Biochemist: The target is mycoredoxin 1, a small redox protein from actinomycetes, and the binder is a nanobody.

Target sequence: MSNEQHVTIYAADWCPFCQRLRKALDRTETPYALVDVEADEQASEWVKSVNNGDRIVPTVKYSDGTTATNPAASEVRRKLEELQG

Starting binder: QVQLVESGGRLVQTGGSLRLSCAASGDTLRIINMGWFRQAPGKEREFVAAIEWFGGTTYYADSVAGRFTISRDNAKNTVALQMNSLKPEDTAIYYCAAMLLLGNAASYLYWGQGTQVTVSS

Where is the site?

Structural biologist: Mostly on target loops, around Trp14, Cys15, Glu38, Asp54 to Val57 and Asn70, with Phe17 and Arg20 on a helix. Numbering is sequential along each chain, not an antibody scheme. None of these binders has been made or tested; structures and outcomes alike are predictions.

Biochemist: Each variant builds on the best design so far. Say we introduce Ala105Pro + Leu109Met in CDR3. Gain, loss or no real change?

Structural biologist: A predicted loss, with no reliable bound model. Ala105's backbone originally hydrogen-bonds to target Asn70, while Leu109 lies against target Trp14, Arg55 and Val57. Proline restricts the backbone and methionine is more flexible than leucine; either could unsettle the loop.

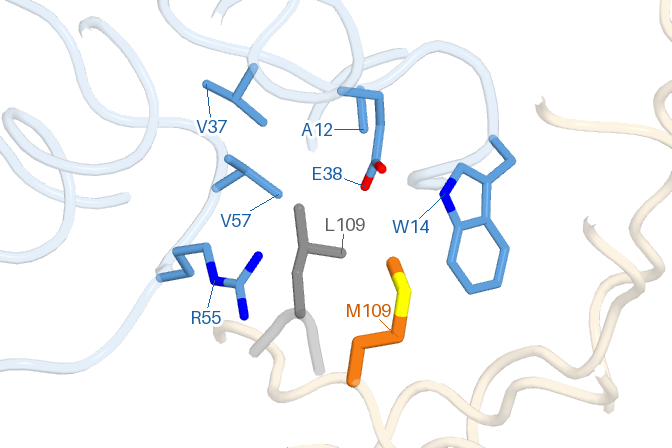
Leu109Met near target Trp14, Arg55 and Val57, with old side chains gray, new ones orange and target residues blue. Dashes in these pictures mark polar contacts in a single prediction; some don't hold up in repeat predictions, and the text doesn't count them.

Biochemist: How would binding shift with Gly35Asp + Ala97Tyr?

Structural biologist: It would likely weaken, and the placement becomes uncertain. Gly35 in CDR1 grazes target Trp14 and Ala97 in CDR3 rests against it, so larger side chains may crowd that ring.

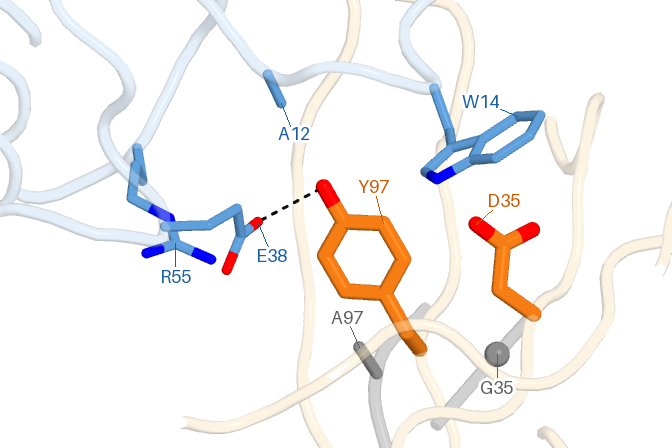
Gly35Asp + Ala97Tyr near target Trp14 and Glu38.

Biochemist: Which way does Leu102Met move affinity?

Structural biologist: Neither way, by prediction. Leu102 in CDR3 touches target Ile56, whereas methionine finds no lasting contact, suggesting that this leucine contributes little.

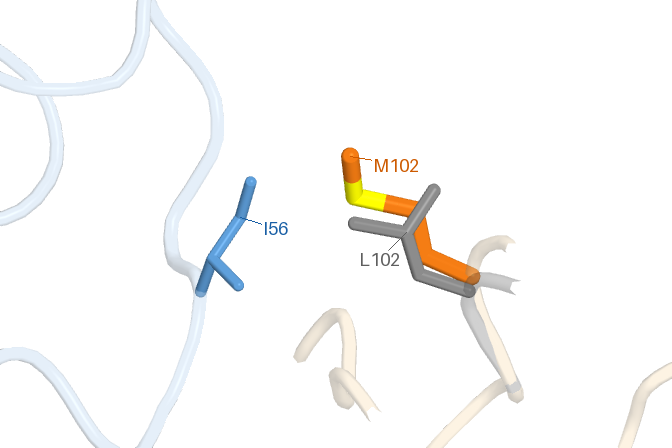
Leu102Met beside target Ile56.

Biochemist: Is Met99Val + Leu101Trp better, worse or the same?

Structural biologist: Worse, as modelled, with no dependable pose. In CDR3, Met99 covers target Trp14 and Cys15, and Leu101 meets target Phe17. Valine may fall short, or tryptophan may be too bulky.

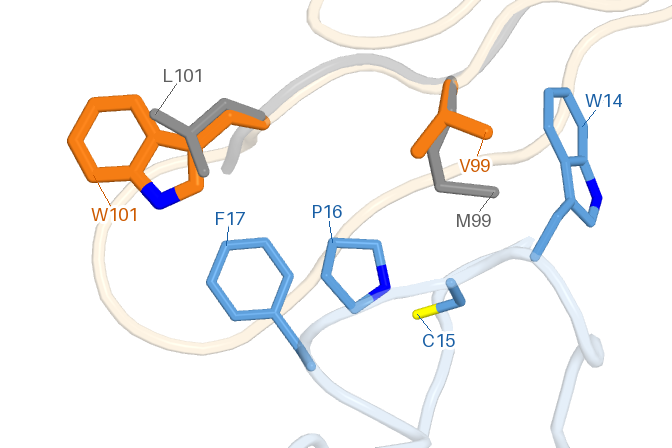
Met99Val + Leu101Trp overlaid on the earlier pose, near target Trp14, Cys15 and Phe17.

Biochemist: Suppose we make Gly35Tyr + Tyr108Phe + Tyr110Phe. Gain or loss?

Structural biologist: A computed loss, again without a trustworthy complex. In CDR3, Tyr108 lies against target Asp54 and Ile56, and Tyr110 brushes target Arg55. Both lose only a hydroxyl, so I suspect the ring added at 35, beside target Trp14.

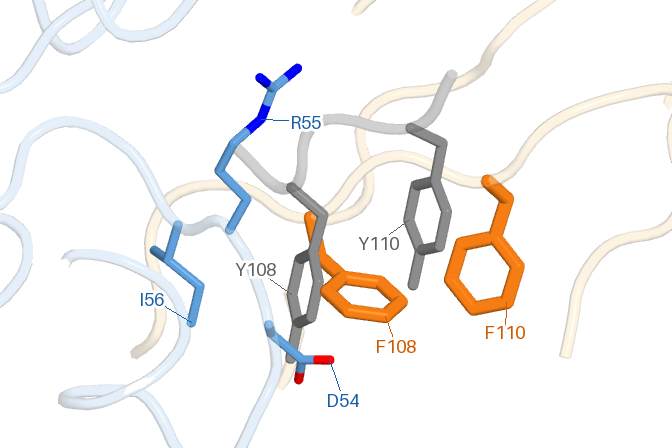
Tyr108Phe + Tyr110Phe near target Asp54, Arg55 and Ile56.

Biochemist: What would Gly35Ser + Ala97Phe + Tyr108Gly do to binding?

Structural biologist: Probably weaken it; no convincing pose emerges. This adds bulk beside target Trp14 and removes the side chain touching target Asp54 and Ile56. Glycine may also loosen CDR3.

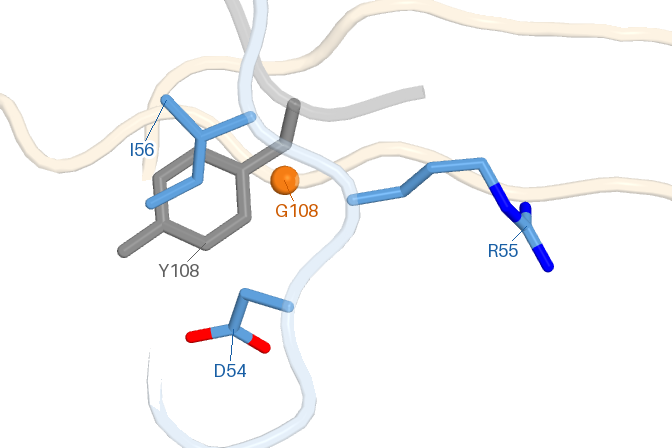
Tyr108Gly overlaid on the earlier pose, near target Asp54 and Ile56.

Biochemist: Predict the direction for Met99Arg + Tyr108His.

Structural biologist: Downward; affinity likely drops, and the binding mode is unclear. Arginine brings charge to methionine's nonpolar spot against target Trp14 and Cys15, a plausible cost, though histidine also replaces the ring beside target Ile56.

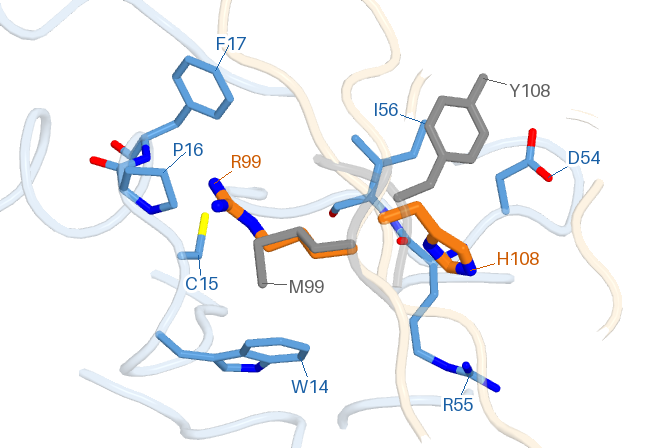
Met99Arg + Tyr108His overlaid on the earlier pose, near target Trp14, Cys15, Asp54 and Ile56.

Biochemist: How does Ser107Ala + Tyr108Ala compare with the best design so far?

Structural biologist: It is predicted to be better, and both changes carry forward. Ala107 keeps serine's backbone hydrogen bond with target Val57 and adds contact with target Phe17, whose ring suits a methyl group. Ala108 only skims target Arg55 and Ile56, so the tyrosine's packing appears dispensable.

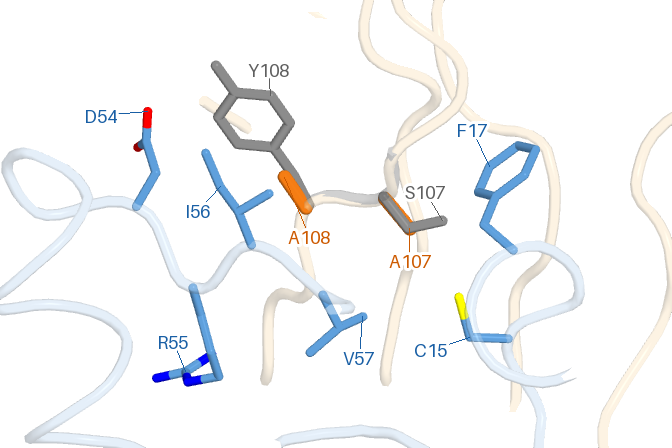
Ser107Ala + Tyr108Ala near target Phe17, Asp54, Ile56 and Val57.

Biochemist: Say we add Ala50Ser in CDR2. Gain, loss or neither?

Structural biologist: A predicted gain, and it is kept. Both residues sit against target Trp14. Serine adds a hydroxyl with little bulk, but no new hydrogen bond to the target appears, so the contacts leave the gain unexplained.

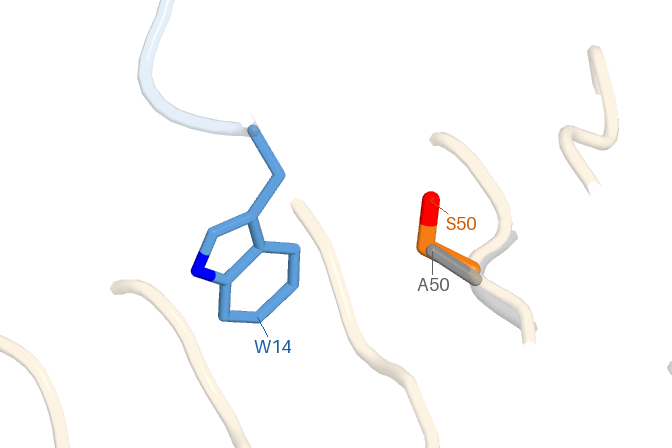
Ala50Ser beside target Trp14.

Biochemist: How would binding respond to Arg30Ser + Leu102Tyr + Ala105Gly?

Structural biologist: It would probably strengthen, and all three stay. Position 30 in CDR1 has no persistent target contact either way. Tyr102 meets target Ile56 as leucine did, with a broader surface. Gly105 gives up the hydrogen bond to target Asn70, lightly touching that residue, Phe17 and Arg20. Its flexibility may help the loop settle, but the credit cannot be divided.

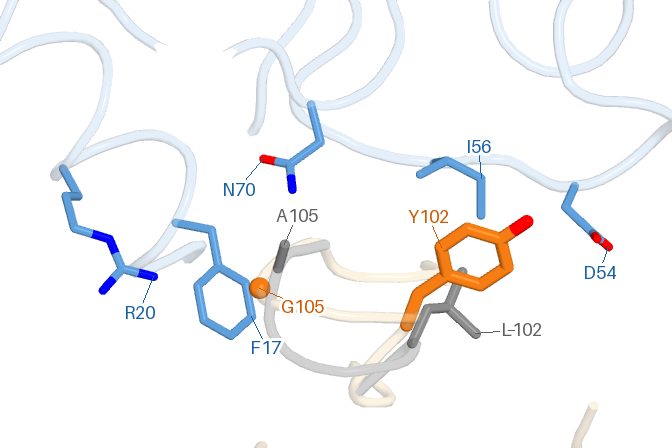
Leu102Tyr + Ala105Gly near target Phe17, Arg20, Ile56 and Asn70.

Biochemist: Which direction does affinity take with Tyr102Lys + Leu109Met?

Structural biologist: Sharply downward, by prediction. Lys102 still touches target Ile56. Met109 keeps the backbone hydrogen bonds to target Arg55 and the contact with Val57, but trades packing against Arg55 for target Ala12, Trp14 and Glu38. The cost may lie in that shift, or in placing a charge beside isoleucine.

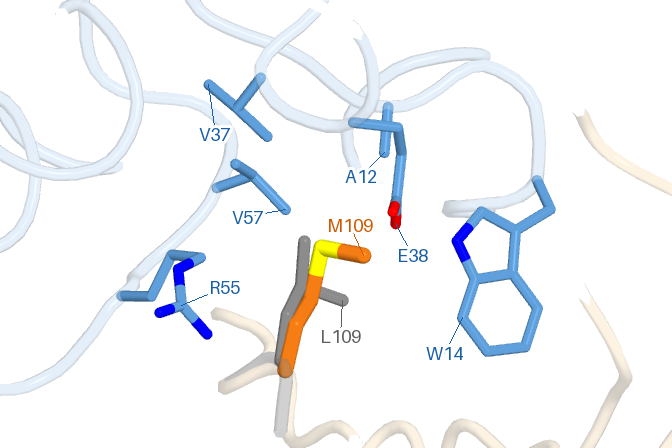
Leu109Met near target Ala12, Trp14, Glu38, Arg55 and Val57.

Biochemist: Is Ala98Tyr in CDR3 better, worse or the same?

Structural biologist: Far worse, as computed. Alanine grazes target Trp14, while tyrosine makes no stable target contact. Binder Tyr110 gains a hydrogen bond to target Asp54, but Leu109 loses its packing and a backbone hydrogen bond with target Arg55, and framework Trp111 loses its hydrogen bond to target Glu38. The ring seems to distort the base of CDR3.

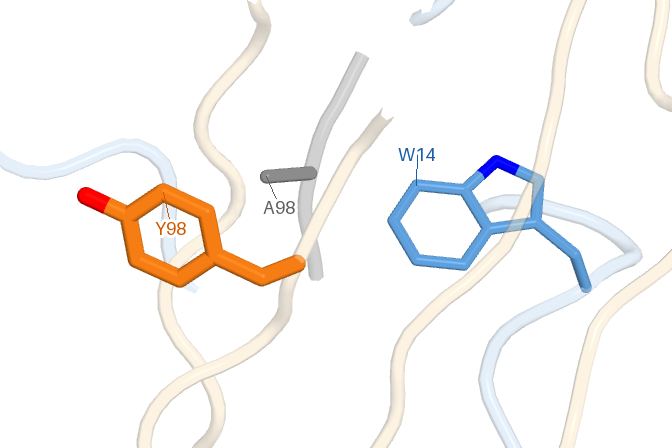
Ala98Tyr near target Trp14.

Biochemist: Suppose we introduce Asn33Met + Leu109Asp. Gain or loss?

Structural biologist: A large predicted loss, with no credible docking. Asn33 in CDR1 normally lies against target Trp14. Aspartate puts a charge where leucine meets target Val57, near the acidic Glu38, which looks costly, though the methionine may contribute.

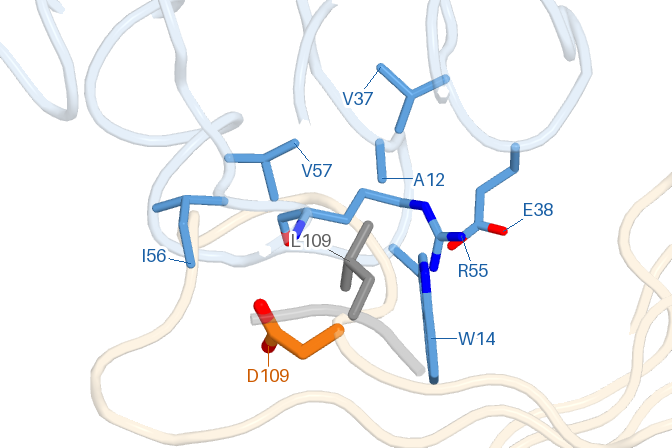
Leu109Asp overlaid on the earlier pose, near target Glu38, Arg55 and Val57.

Biochemist: How would binding shift with Gly35Leu + Gly105Asn?

Structural biologist: It would likely weaken greatly. Asn105 turns a light touch into a hydrogen bond with target Arg20, Tyr102 bonds to target Asp54, and Ala108 and Leu109 gain contact with target Ile56 and Trp14, respectively. But Leu35 has no steady target contact, binder Asn33 and Phe37 leave Trp14, and binder Ile32 leaves target Phe17. Leucine may disrupt the surface that cradles the tryptophan.

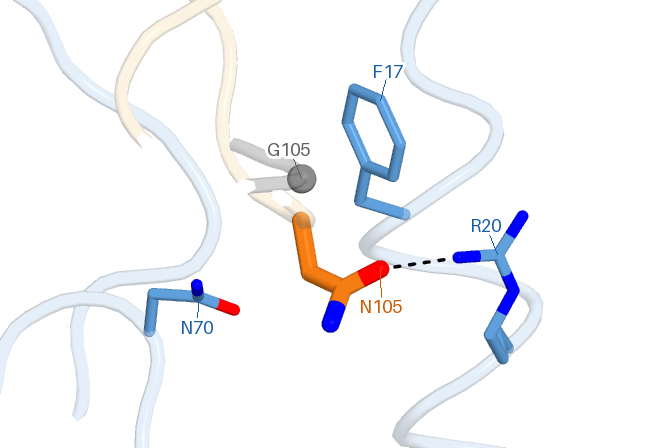
Gly105Asn near target Phe17, Arg20 and Asn70.

Biochemist: Predict the direction for Ile32Leu + Leu101Arg + Ala108Arg.

Structural biologist: Neither; affinity is likely unchanged, so these are not kept. Leu32 in CDR1 preserves contact with target Phe17, while Arg101 loses it. Arg108 reaches target Ile56 and forms a salt bridge with target Asp54. The gain and loss may cancel.

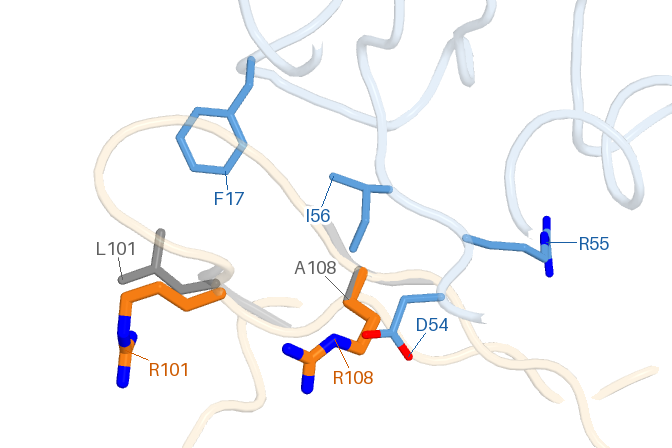
Leu101Arg + Ala108Arg near target Phe17, Asp54 and Ile56.

Biochemist: How does Ala108Thr + Leu109Phe compare?

Structural biologist: Far worse, as modelled. Thr108 and binder Asn33 gain hydrogen bonds to the backbones of target Arg55 and Trp14, respectively. Phe109 extends to target Val37 and Glu38, but loses the backbone-to-backbone bond with Arg55. Its ring may pry the two chains apart there.

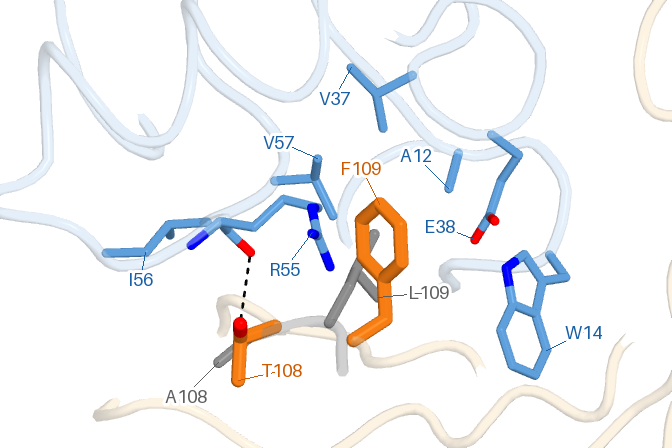
Ala108Thr + Leu109Phe near target Val37, Glu38, Arg55 and Val57.

Biochemist: Say we make Ser50Thr + Leu101Trp + Asn104Ser. Gain, loss or neither?

Structural biologist: A predicted loss. Thr50 and Trp101 retain contact with target Trp14 and Phe17, respectively, and position 104 in CDR3 moves from brushing target Asn70 to brushing Phe17. Leu109 picks up target Trp14, but Ile32 loses target Phe17 and Tyr102 loses target Ile56. The bulky tryptophan may displace its neighbours.

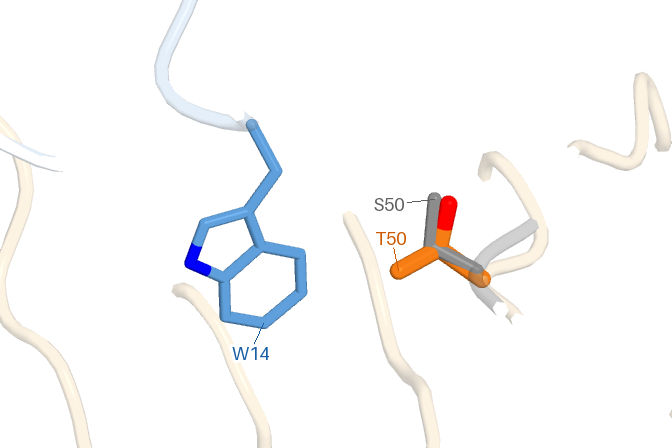
Ser50Thr beside target Trp14.

Biochemist: Which design comes out best overall?

Structural biologist: The one carrying Arg30Ser + Ala50Ser + Leu102Tyr + Ala105Gly + Ser107Ala + Tyr108Ala. It is predicted to bind far better than the start, and its interface is modelled with confidence.

Final binder: QVQLVESGGRLVQTGGSLRLSCAASGDTLSIINMGWFRQAPGKEREFVASIEWFGGTTYYADSVAGRFTISRDNAKNTVALQMNSLKPEDTAIYYCAAMLLYGNGAAALYWGQGTQVTVSS

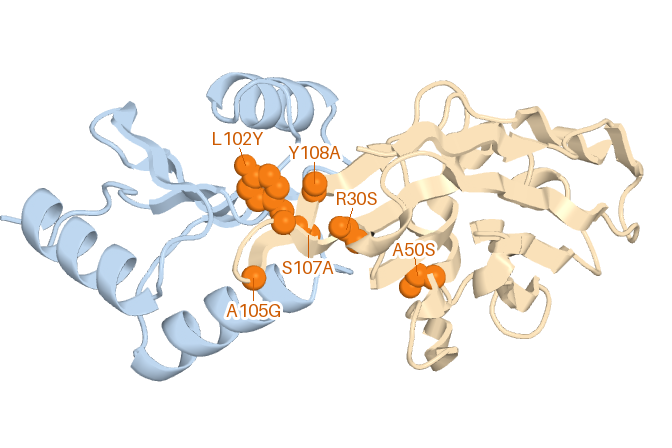
The final complex, with the target pale blue, the binder pale orange and side chains that differ from the start as orange spheres.

Biochemist: So what does this target want from a binder?

Structural biologist: The predictions favor a close fit around target Trp14, built from binder Asn33, Phe37, Ser50, Ala97 and Met99, with positions 35, 97 and 98 kept small. They favor modest nonpolar side chains at 32, 101 and 107 against target Phe17, and Tyr102 against target Ile56, alongside Gly105 and Ala108. CDR3 holds on through backbone hydrogen bonds from Ala107 to target Val57 and from Leu109 to target Arg55, with binder Trp111 bonding to target Glu38.

They argue against bulk at 98 and, less directly because other changes came along, against enlarging 35 or 97, replacing Met99 or Leu109, or putting tryptophan at 101. They also disfavor buying new hydrogen bonds at the expense of the fit around target Trp14 and Arg55.